# Recognition of a mixed aromatic and charged surface on a cupin domain-containing protein

The target is a cupin domain-containing protein, a member of a family known for its compact beta-barrel fold. The site poses a mixed chemical problem. The target's Tyr53 and Phe55 offer aromatic surface, and its Val87 and Leu88 add a greasy patch. Nearby lie charged residues, Arg5, Glu64 and Arg69, and loops whose backbone groups can form hydrogen bonds. A binder must cover the nonpolar parts without leaving charges or polar groups poorly matched.

Target sequence: MIPPRLPSRGHLVTTQESSATVPRGSQRAGAVVARNFVGWPEEVLRDFHENAYNFNVGQRIVSETDHVRVWEIRLDPGQRLHAHRHVLDYFWTAVTAGRSRQHEDDGTTREVDYAVGDSRHFHFLPGEYLLHDLENIGLSPLIFVTVEHKTHPGRMNHHNR

The starting binder is a helical miniprotein of 63 residues. Helix 2 set Ile38, Ile39 and Ala42 against the target's Tyr53, while helix 3 supplied Phe56, a salt bridge from Glu52 to the target's Arg69, and further contacts near its end.

Starting binder sequence: MSKYFSDEEAEEIVALIRALAQEVGGMDPEEAKKEALIILKAFRKSGLSFEEALDFARNLFRR

In silico complex, binder last:
Amino acid sequence: MIPPRLPSRGHLVTTQESSATVPRGSQRAGAVVARNFVGWPEEVLRDFHENAYNFNVGQRIVSETDHVRVWEIRLDPGQRLHAHRHVLDYFWTAVTAGRSRQHEDDGTTREVDYAVGDSRHFHFLPGEYLLHDLENIGLSPLIFVTVEHKTHPGRMNHHNR
Amino acid sequence: MSKYFSDEEAEEIVALIRALAQEVGGMDPEEAKKEALIILKAFRKSGLSFEEALDFARNLFRR
């Protein structure tokens, strides 16, 4: 993904930087709107503590093979998906347009706009992870399909087939 | 579909996490034991298979 992070200062954090496509490969899309846990409710802090190792990255599994696990996320306005930890390479595709707020375990808060069909891919080296939540701050349902890749050549060394 | 692991498999997962927490993560043995039990509980709650649990454990403490 080319623009790993665009400056959010003085610019809308939208798809404008890639006029035809959403940047790919960036793990931290969207505008940073707060840092250092500013504005975090106590419930969110507790949620991150309690769900630090929550590997359910969506609300329900809709398809699964030996190689991929496909999740649905569906959030009504104001609804929040609990903190969850991504450790597998994955991508999401936005089924709906909308807007989210995400808290990250380092105390960063981001807000992201989505258009229908937007997709982003995430790659994790050994030991890397993303621990975050997801809140629908828009006015209509926010829906994603999230696909996790269950097998990497480097992660399943003894399963070389 | 979720695939649970047995008590014997859980012991293997805990042993692996404890070893990695100490050798890679720098935890003393008591800290490593405590963390391994927390992580095991989370693996069960997340419905991981035995092979997934081993894979996730191997990657939790790498840099």
């Amino acid at each position: 993904m080319i623009p790993p992070r665009l400056p959010s200062r003085g610019h809308l954090v939208t798809t404008q930087e890639s006029s035809a496509t959403v940047p790919r490969g960036s793990q931290r899309a969207g505008a940073v709107v707060a840092r250092n846990f500013v504005g975090w409710p106590e419930e969110v802090l507790r949620d991150f503590h309690e769900n630090a190792y929550n590997f359910n990255v969506g609300q329900r599994i809709v398809s699964e093979t030996d190689h991929v696990r496909v999740w649905e996320i569906r959030l009504d306005p104001g609804q929040r998906l609990h903190a969850h930890r991504h450790v597998l390479d994955y991508f999401w595709t936005a089924v709906t347009a909308g807007r989210s707020r995400q808290h990250e375990d380092d105390g960063t808060t981001r807000e992201v706009d989505y258009a229908v069909g937007d997709s982003r891919h995430f790659h994790f080296l050994p030991g890397e992870y993303l621990l975050h939540d997801l809140e629908n701050i828009g006015l209509s349902p926010l829906i994603f399909v999230t696909v996790e890749h269950k097998t990497h050549p480097g992660r399943m060394n003894h399963h070389n087939r | 579909m979720s695939k649970y692991f047995s008590d014997e498999e859980a012991e293997e997962i805990v042993a692996l996490i404890r070893a990695l927490a100490q050798e890679v993560g720098g935890m003393d043995p008591e800290e490593a034991k405590k963390e391994a039990l927390i992580i095991l509980k989370a693996f069960r709650k997340s419905g991981l298979s035995f092979e997934e649990a081993l894979d996730f454990a191997r990657n939790l403490f790498r840099r």

Structures and outcomes alike were computed: each verdict came from a model's predicted complex, and no binding was measured. Each mutant below was built from the best design so far.

Mutant 1. The substitution was Phe56 to Gln, on helix 3. Phe56 had lain against the target's Phe55, Val87 and Leu88. The mutant was expected to be a far weaker binder, so Phe56 was kept. The model did not settle on a placement for the altered binder. A likely reason is that Gln is polar and lacks the aromatic ring that suited this nonpolar patch.

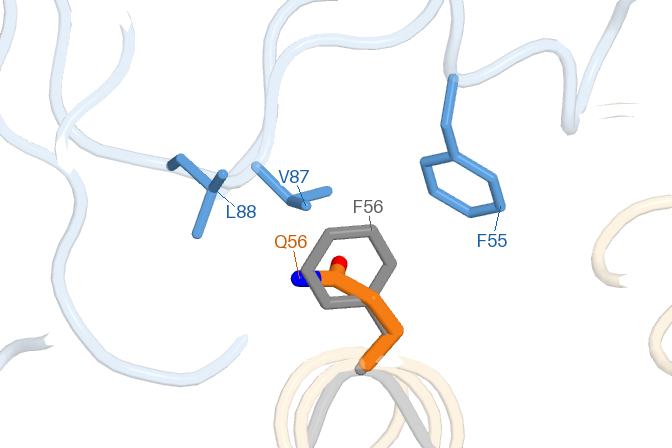
Phe56 to Gln, with the mutant laid onto the earlier pose beside target residues Phe55, Val87 and Leu88; the old side chain is gray, the new one orange and the target blue. These views use one predicted model apiece and draw its polar contacts as dashes; some don't hold up in repeat predictions, and the text doesn't count them.

Mutant 2. Three substitutions were combined: Met1 to Phe, Ser46 to Glu and Leu48 to Lys. Met1 had no lasting contact with the target. Ser46, on helix 2, packed against the target's Phe55 and hydrogen-bonded to its backbone, while Leu48 only grazed the same residue. This mutant, too, was expected to be a far weaker binder, and none of its changes was carried forward. No reliable arrangement emerged from the prediction. The larger, charged Glu may have fitted poorly beside Phe55, but the three changes cannot be separated.

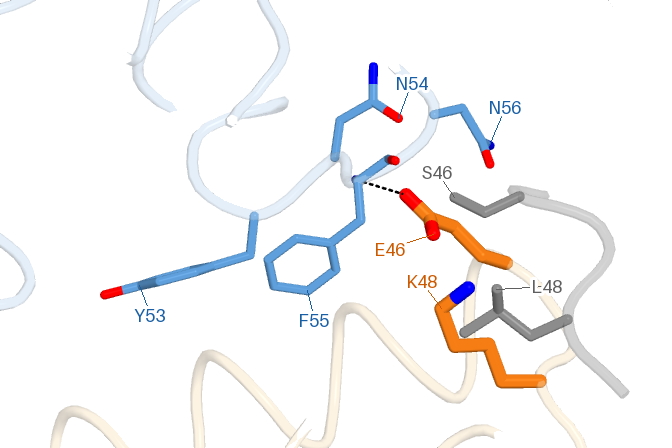
Ser46 to Glu and Leu48 to Lys, near target residues Tyr53, Asn54, Phe55 and Asn56.

Mutant 3. Met1 to Gln, Glu51 to Lys and Phe56 to Leu were made together. Met1 was again a bystander, and Glu51 had only marginal contact with the target's Met156 and His158. Phe56 still covered the target's Phe55, Val87 and Leu88. The predicted result was a far weaker binder, leaving the best design so far unchanged. The binding pose was uncertain. Leu is nonpolar but has no aromatic ring, which may have mattered at position 56, though the other substitutions could have contributed.

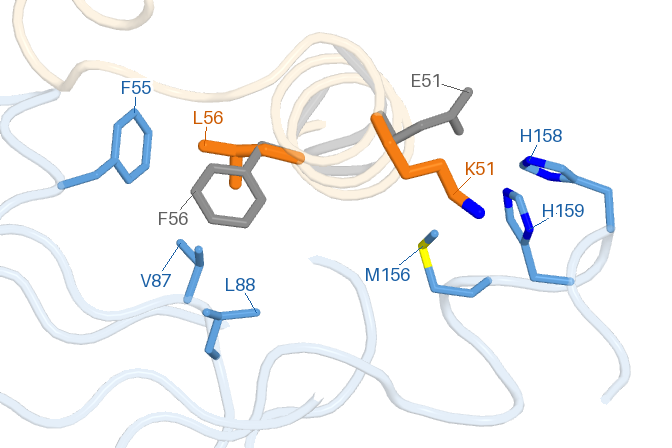
Phe56 to Leu and Glu51 to Lys, with the mutant laid onto the earlier pose near target residues Phe55, Val87, Leu88, Met156, His158 and His159.

Mutant 4. The substitutions were Glu35 to Ala, Asp55 to Glu and Leu60 to Ala. Glu35 hydrogen-bonded to the target's Tyr53, Asp55 rested against its Arg155 and Met156, and Leu60 packed on Tyr53. The combination was expected to be a far weaker binder and was set aside. No trustworthy pose was available to show the new contacts. Ala can neither replace the hydrogen bond of Glu35 nor fill the space of Leu60, so lost contact is a plausible cause, with no single change to blame.

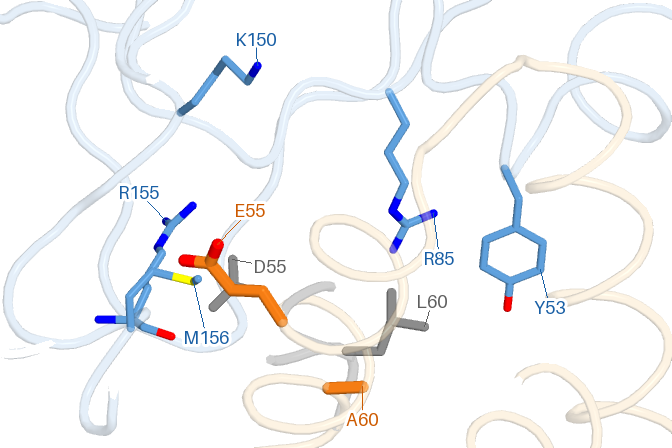
Asp55 to Glu and Leu60 to Ala, with the mutant laid onto the earlier pose near target residues Tyr53, Arg85, Lys150, Arg155 and Met156.

Mutant 5. A single substitution, Asn59 to Arg, was made on helix 3. Asn59 had met the target's Gly127 through a hydrogen bond between the two backbones. The mutant was expected to be a stronger binder and became the best design so far. Arg59 kept that backbone link, lay against the target's Leu88 and hydrogen-bonded to its Thr151. The binder also shifted, and Asp55 gained a hydrogen bond to Thr151. Arg's longer, polar side chain probably helped by reaching more of the target.

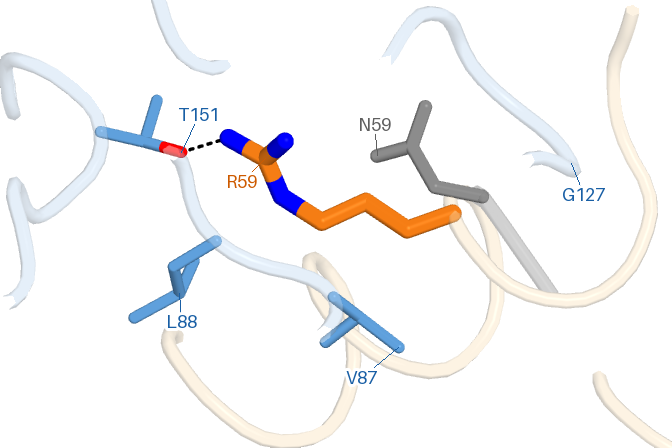
Asn59 to Arg, with the old binder laid onto the new pose, near target residues Val87, Leu88, Gly127 and Thr151.

Mutant 6. Lys45 to Asn, Ser46 to Ala and Arg62 to Gly were combined. In the shifted pose, Lys45 lightly touched the target's Asn51 and Asn56, and Ser46 did the same with Phe55 and Asn56. Arg62 shared a backbone-to-backbone hydrogen bond with the target's Gly127. The mutant was expected to be a stronger binder, and all three changes were carried forward. Asn45 and Ala46 made only light contacts, and Gly62 lost the backbone bond. The pose moved again, bringing Ala42 against Phe55. That added nonpolar contact may have helped, but the contacts do not show which substitution mattered.

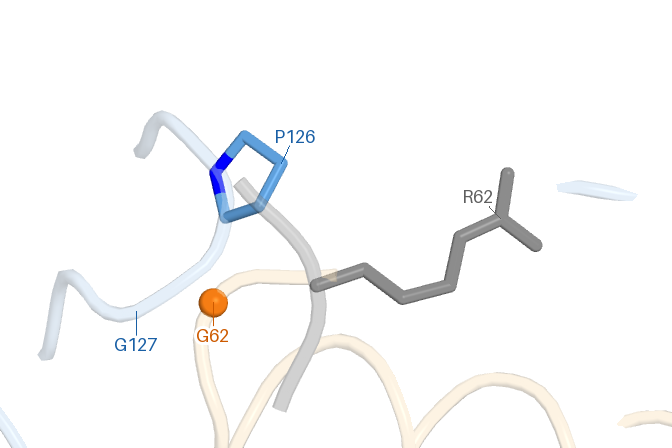
Arg62 to Gly, near target residues Pro126 and Gly127.

Mutant 7. This mutant carried Ile38 to Lys, Phe56 to Lys and Leu60 to Arg. Ile38 packed on the target's Tyr53, Phe56 covered Phe55, Val87 and Leu88, and Leu60 touched Leu6 and Phe55. It was expected to be a far weaker binder, and the earlier side chains stayed. The model gave no dependable placement. Replacing three nonpolar residues with positively charged ones probably suited this greasy surface poorly.

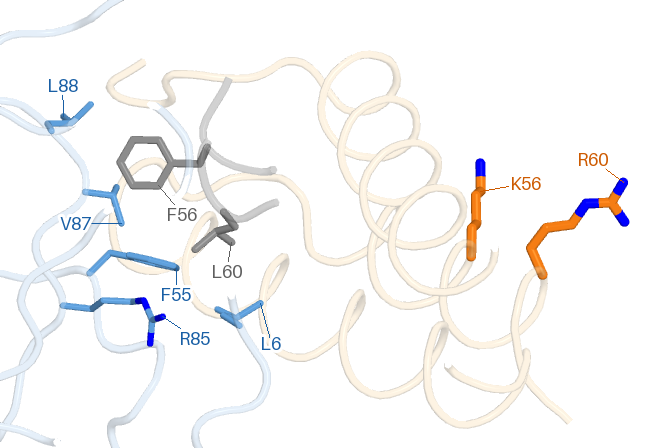
Phe56 to Lys and Leu60 to Arg, with the mutant laid onto the earlier pose near target residues Leu6, Phe55, Arg85, Val87 and Leu88.

Mutant 8. Glu35 to Tyr, Ile39 to Lys and Phe61 to Leu were introduced together. Glu35 touched the target's Arg5 and Tyr53 and hydrogen-bonded to the latter; Ile39 also packed on Tyr53, and Phe61 met Leu6. A far weaker binder was predicted, so nothing was carried forward. The new contacts could not be read with confidence. Removing the negative charge near Arg5 may have contributed, as may the other two changes.

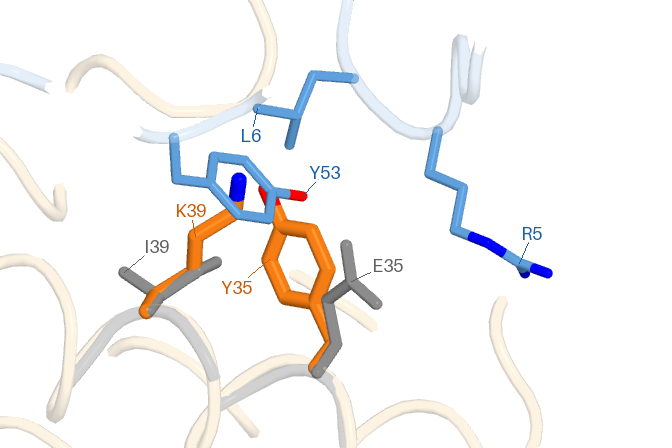
Glu35 to Tyr and Ile39 to Lys, with the mutant laid onto the earlier pose near target residues Arg5, Leu6 and Tyr53.

Mutant 9. The changes were Lys3 to Arg, Glu35 to Arg and Ala42 to Tyr. Lys3 only brushed the target's Glu64, Glu35 contacted Arg5 and Tyr53, and Ala42 sat against Tyr53 and Phe55. The mutant was expected to be a far weaker binder, and the best design so far remained in place. Its pose was unresolved. Arg35 would bring positive charge towards the target's Arg5, a likely source of repulsion, although the bulky Tyr42 may also have interfered.

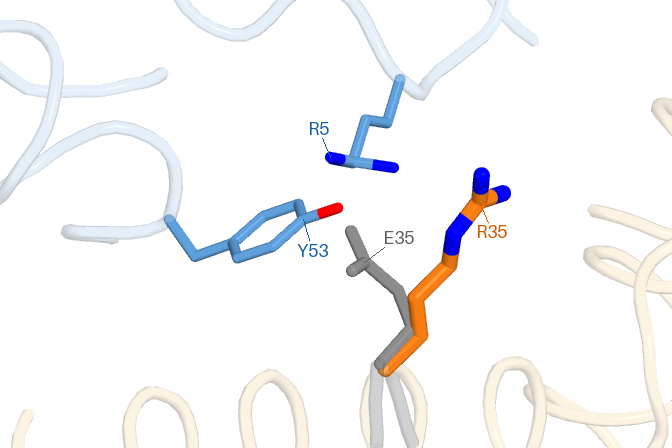
Glu35 to Arg, with the mutant laid onto the earlier pose near target residues Arg5 and Tyr53.

Mutant 10. Ile39 to Met, Ala42 to Gly and Phe56 to Asp were combined. Ile39 packed on the target's Tyr53, Ala42 on Tyr53 and Phe55, and Phe56 on Phe55, Val87 and Leu88. The expected outcome was a far weaker binder; the changes were dropped. Met39 still packed on Tyr53, Gly42 made only slight contact, and Asp56 had no steady partner. In the shifted pose, Ala46 gained contact with Phe55, but Arg59 lost its hydrogen bond to the backbone of Val87 and Leu60 left Leu6. The loss of nonpolar contact at position 56 is a likely contributor.

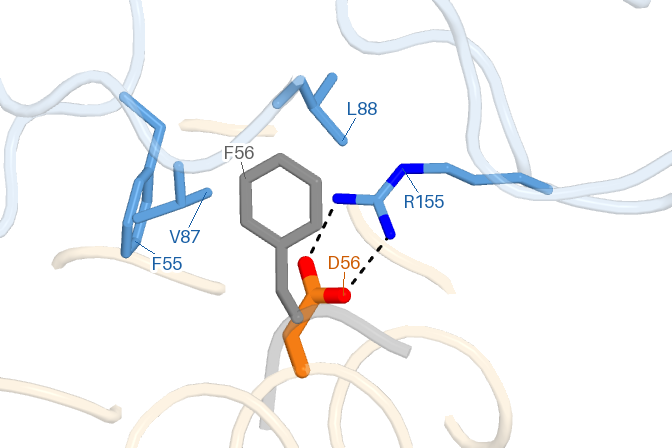
Phe56 to Asp, near target residues Phe55, Val87, Leu88 and Arg155.

Mutant 11. Met1 to Gly, Ile38 to Asp and Asn45 to Leu were tried together. Met1 lacked a steady contact, Ile38 packed on the target's Tyr53, and Asn45 lightly touched Asn56. The mutant was expected to be a far weaker binder and was not adopted. No clear pose was predicted. Asp offers less nonpolar surface than Ile against Tyr53, which may explain part of the loss.

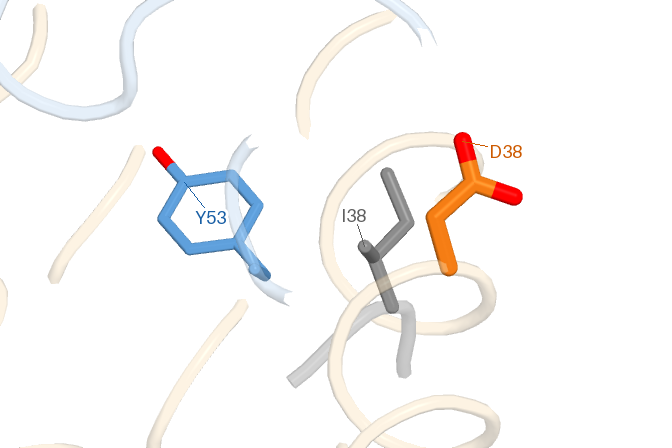
Ile38 to Asp, near target residue Tyr53.

Mutant 12. The substitutions were Asn45 to His, Arg59 to His and Arg63 to Gln. Asn45 lay at the edge of the target's Asn56, and Arg63 near Pro126. Arg59 packed on Leu88, its side chain hydrogen-bonded to the backbone of Val87, and its own backbone bonded to that of Gly127. Prediction made this a far weaker binder, and Arg59 was retained. The new interface was not defined. His is shorter than Arg and may not have kept the same reach, but the other changes obscure its share.

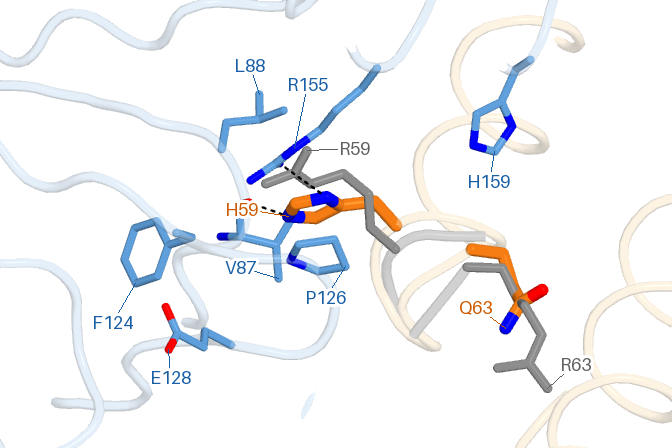
Arg59 to His and Arg63 to Gln, near target residues Val87, Leu88, Phe124, Pro126, Glu128, Arg155 and His159.

Mutant 13. Glu31 to Val, Ala42 to Pro and Ala46 to Asp were all placed on helix 2. Glu31 had no settled contact; Ala42 packed on the target's Tyr53 and Phe55, and Ala46 skirted Phe55 and Asn56. The mutant was expected to be a far weaker binder, so the existing helix was kept. The model could not place it confidently. Pro commonly disrupts helices, a plausible reason here, though Asp46 also added charge beside Phe55.

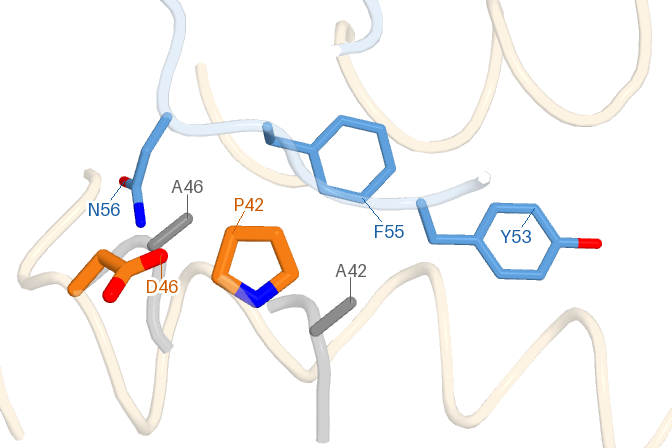
Ala42 to Pro and Ala46 to Asp, with the mutant laid onto the earlier pose near target residues Tyr53, Phe55 and Asn56.

Mutant 14. Glu52 to Gln, Asp55 to Ser and Phe56 to Tyr were made together. Glu52 formed a salt bridge with the target's Arg69 while lying close to the like-charged Glu64. Asp55 hydrogen-bonded to Thr151, and Phe56 covered Phe55, Val87 and Leu88. The mutant was expected to be a far weaker binder and was rejected. Tyr56 kept its predecessor's three contacts, but Gln52 and Ser55 made only light ones, and Leu60 lost Leu6 as the pose shifted. Losing the charge pairing with Arg69 may have contributed.

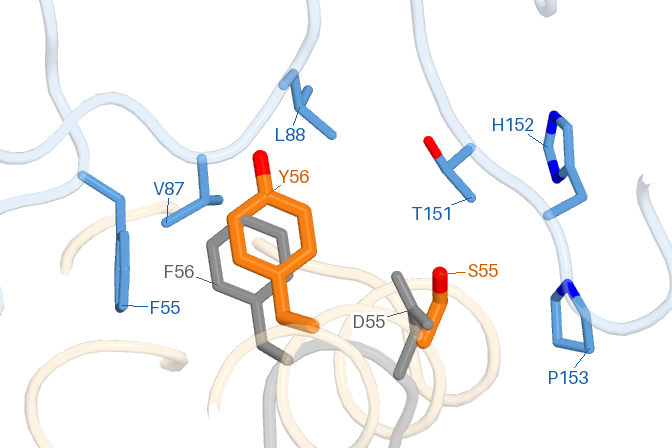
Phe56 to Tyr and Asp55 to Ser, near target residues Phe55, Val87, Leu88, Thr151, His152 and Pro153.

Mutant 15. This combination was Met27 to Ile, Ile38 to Val and Asn45 to Gln. Met27 slightly touched the target's Arg5, Ile38 packed on Tyr53, and Asn45 bordered Asn56. It was expected to be a far weaker binder, and the three original residues stayed. No firm pose was found. Val is slightly smaller than Ile and might cover Tyr53 less well, but such mild changes do not readily account for so large a loss.

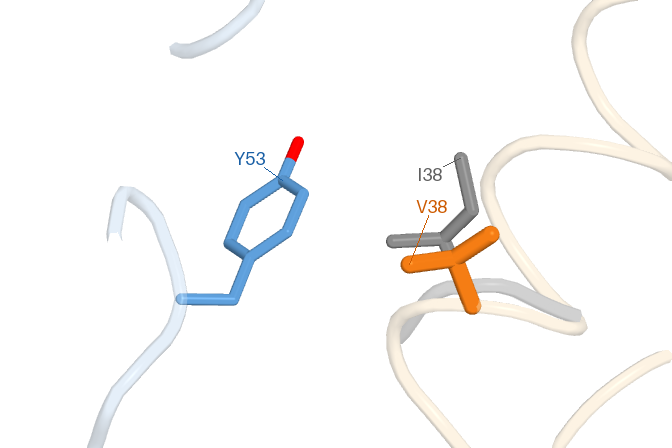
Ile38 to Val, with the mutant laid onto the earlier pose near target residue Tyr53.

Mutant 16. Leu37 to Gln, Ala42 to Gly and Leu60 to Ile were combined. Leu37 had no steady contact with the target. Ala42 packed on Tyr53 and Phe55, and Leu60 on Leu6 and Phe55. The mutant was expected to be a stronger binder, and all three substitutions were carried forward. Gln37 remained without a steady contact, Gly42 touched its neighbours only lightly, and Ile60 kept Phe55 but not Leu6. These contacts do not explain the gain.

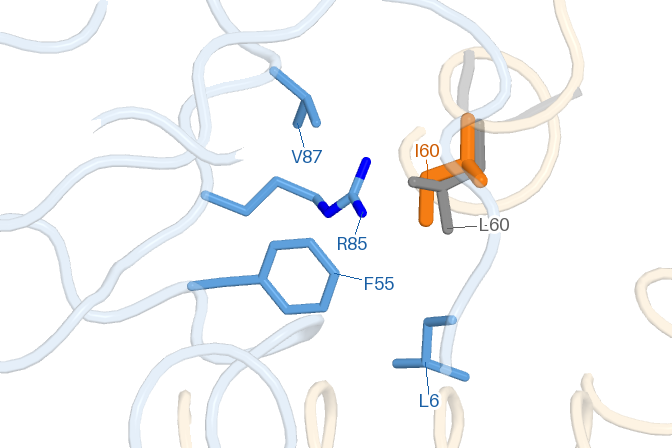
Leu60 to Ile, near target residues Leu6, Phe55, Arg85 and Val87.

Mutant 16 was the best design overall, and it was expected to be a far stronger binder than the starting design. It carried Leu37 to Gln, Ala42 to Gly, Lys45 to Asn, Ser46 to Ala, Asn59 to Arg, Leu60 to Ile and Arg62 to Gly.

Final binder sequence: MSKYFSDEEAEEIVALIRALAQEVGGMDPEEAKKEAQIILKGFRNAGLSFEEALDFARRIFGR

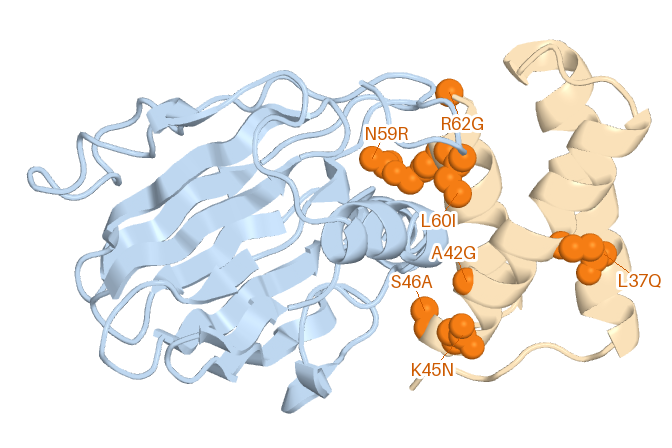
The whole final complex, with the target pale blue, the binder pale orange and the side chains that differ from the start shown as orange spheres.

**What this target wants from a binder**

The predictions favor a nonpolar face on helix 2, with Ile38 and Ile39 against the target's Tyr53 and Phe43 against its Phe55. Lys, Asp and Val at position 38, and Lys and Met at 39, all appeared in far weaker predicted binders, but always alongside other changes. On helix 3, Phe56 is the clearest anchor, covering Phe55, Val87 and Leu88. Gln failed there alone; Leu, Lys, Asp and Tyr failed only in combinations.

Charge should be placed selectively. Glu35 can pair with the target's Arg5 and hydrogen-bond to Tyr53, Glu52 can pair with Arg69, and Asp55 can hydrogen-bond to Thr151. Replacements at these positions fared badly in combinations, so their individual costs remain uncertain. Arg59 has the best isolated support among the changes: its side chain reaches the backbone of Val87 and Phe124 in the final model, while its own backbone bonds to that of Gly127.

Close to Phe55, small residues are favored at positions 42 and 46. Gly42 and Ala46 belong to the final design, whereas Tyr or Pro at 42 and Glu or Asp at 46 are best avoided, with the same caution about combined changes. Position 60 favors a branched nonpolar residue, Leu or Ile, over Ala or Arg. Overall, the predictions favor keeping the nonpolar core intact and adding polar reach at its edge.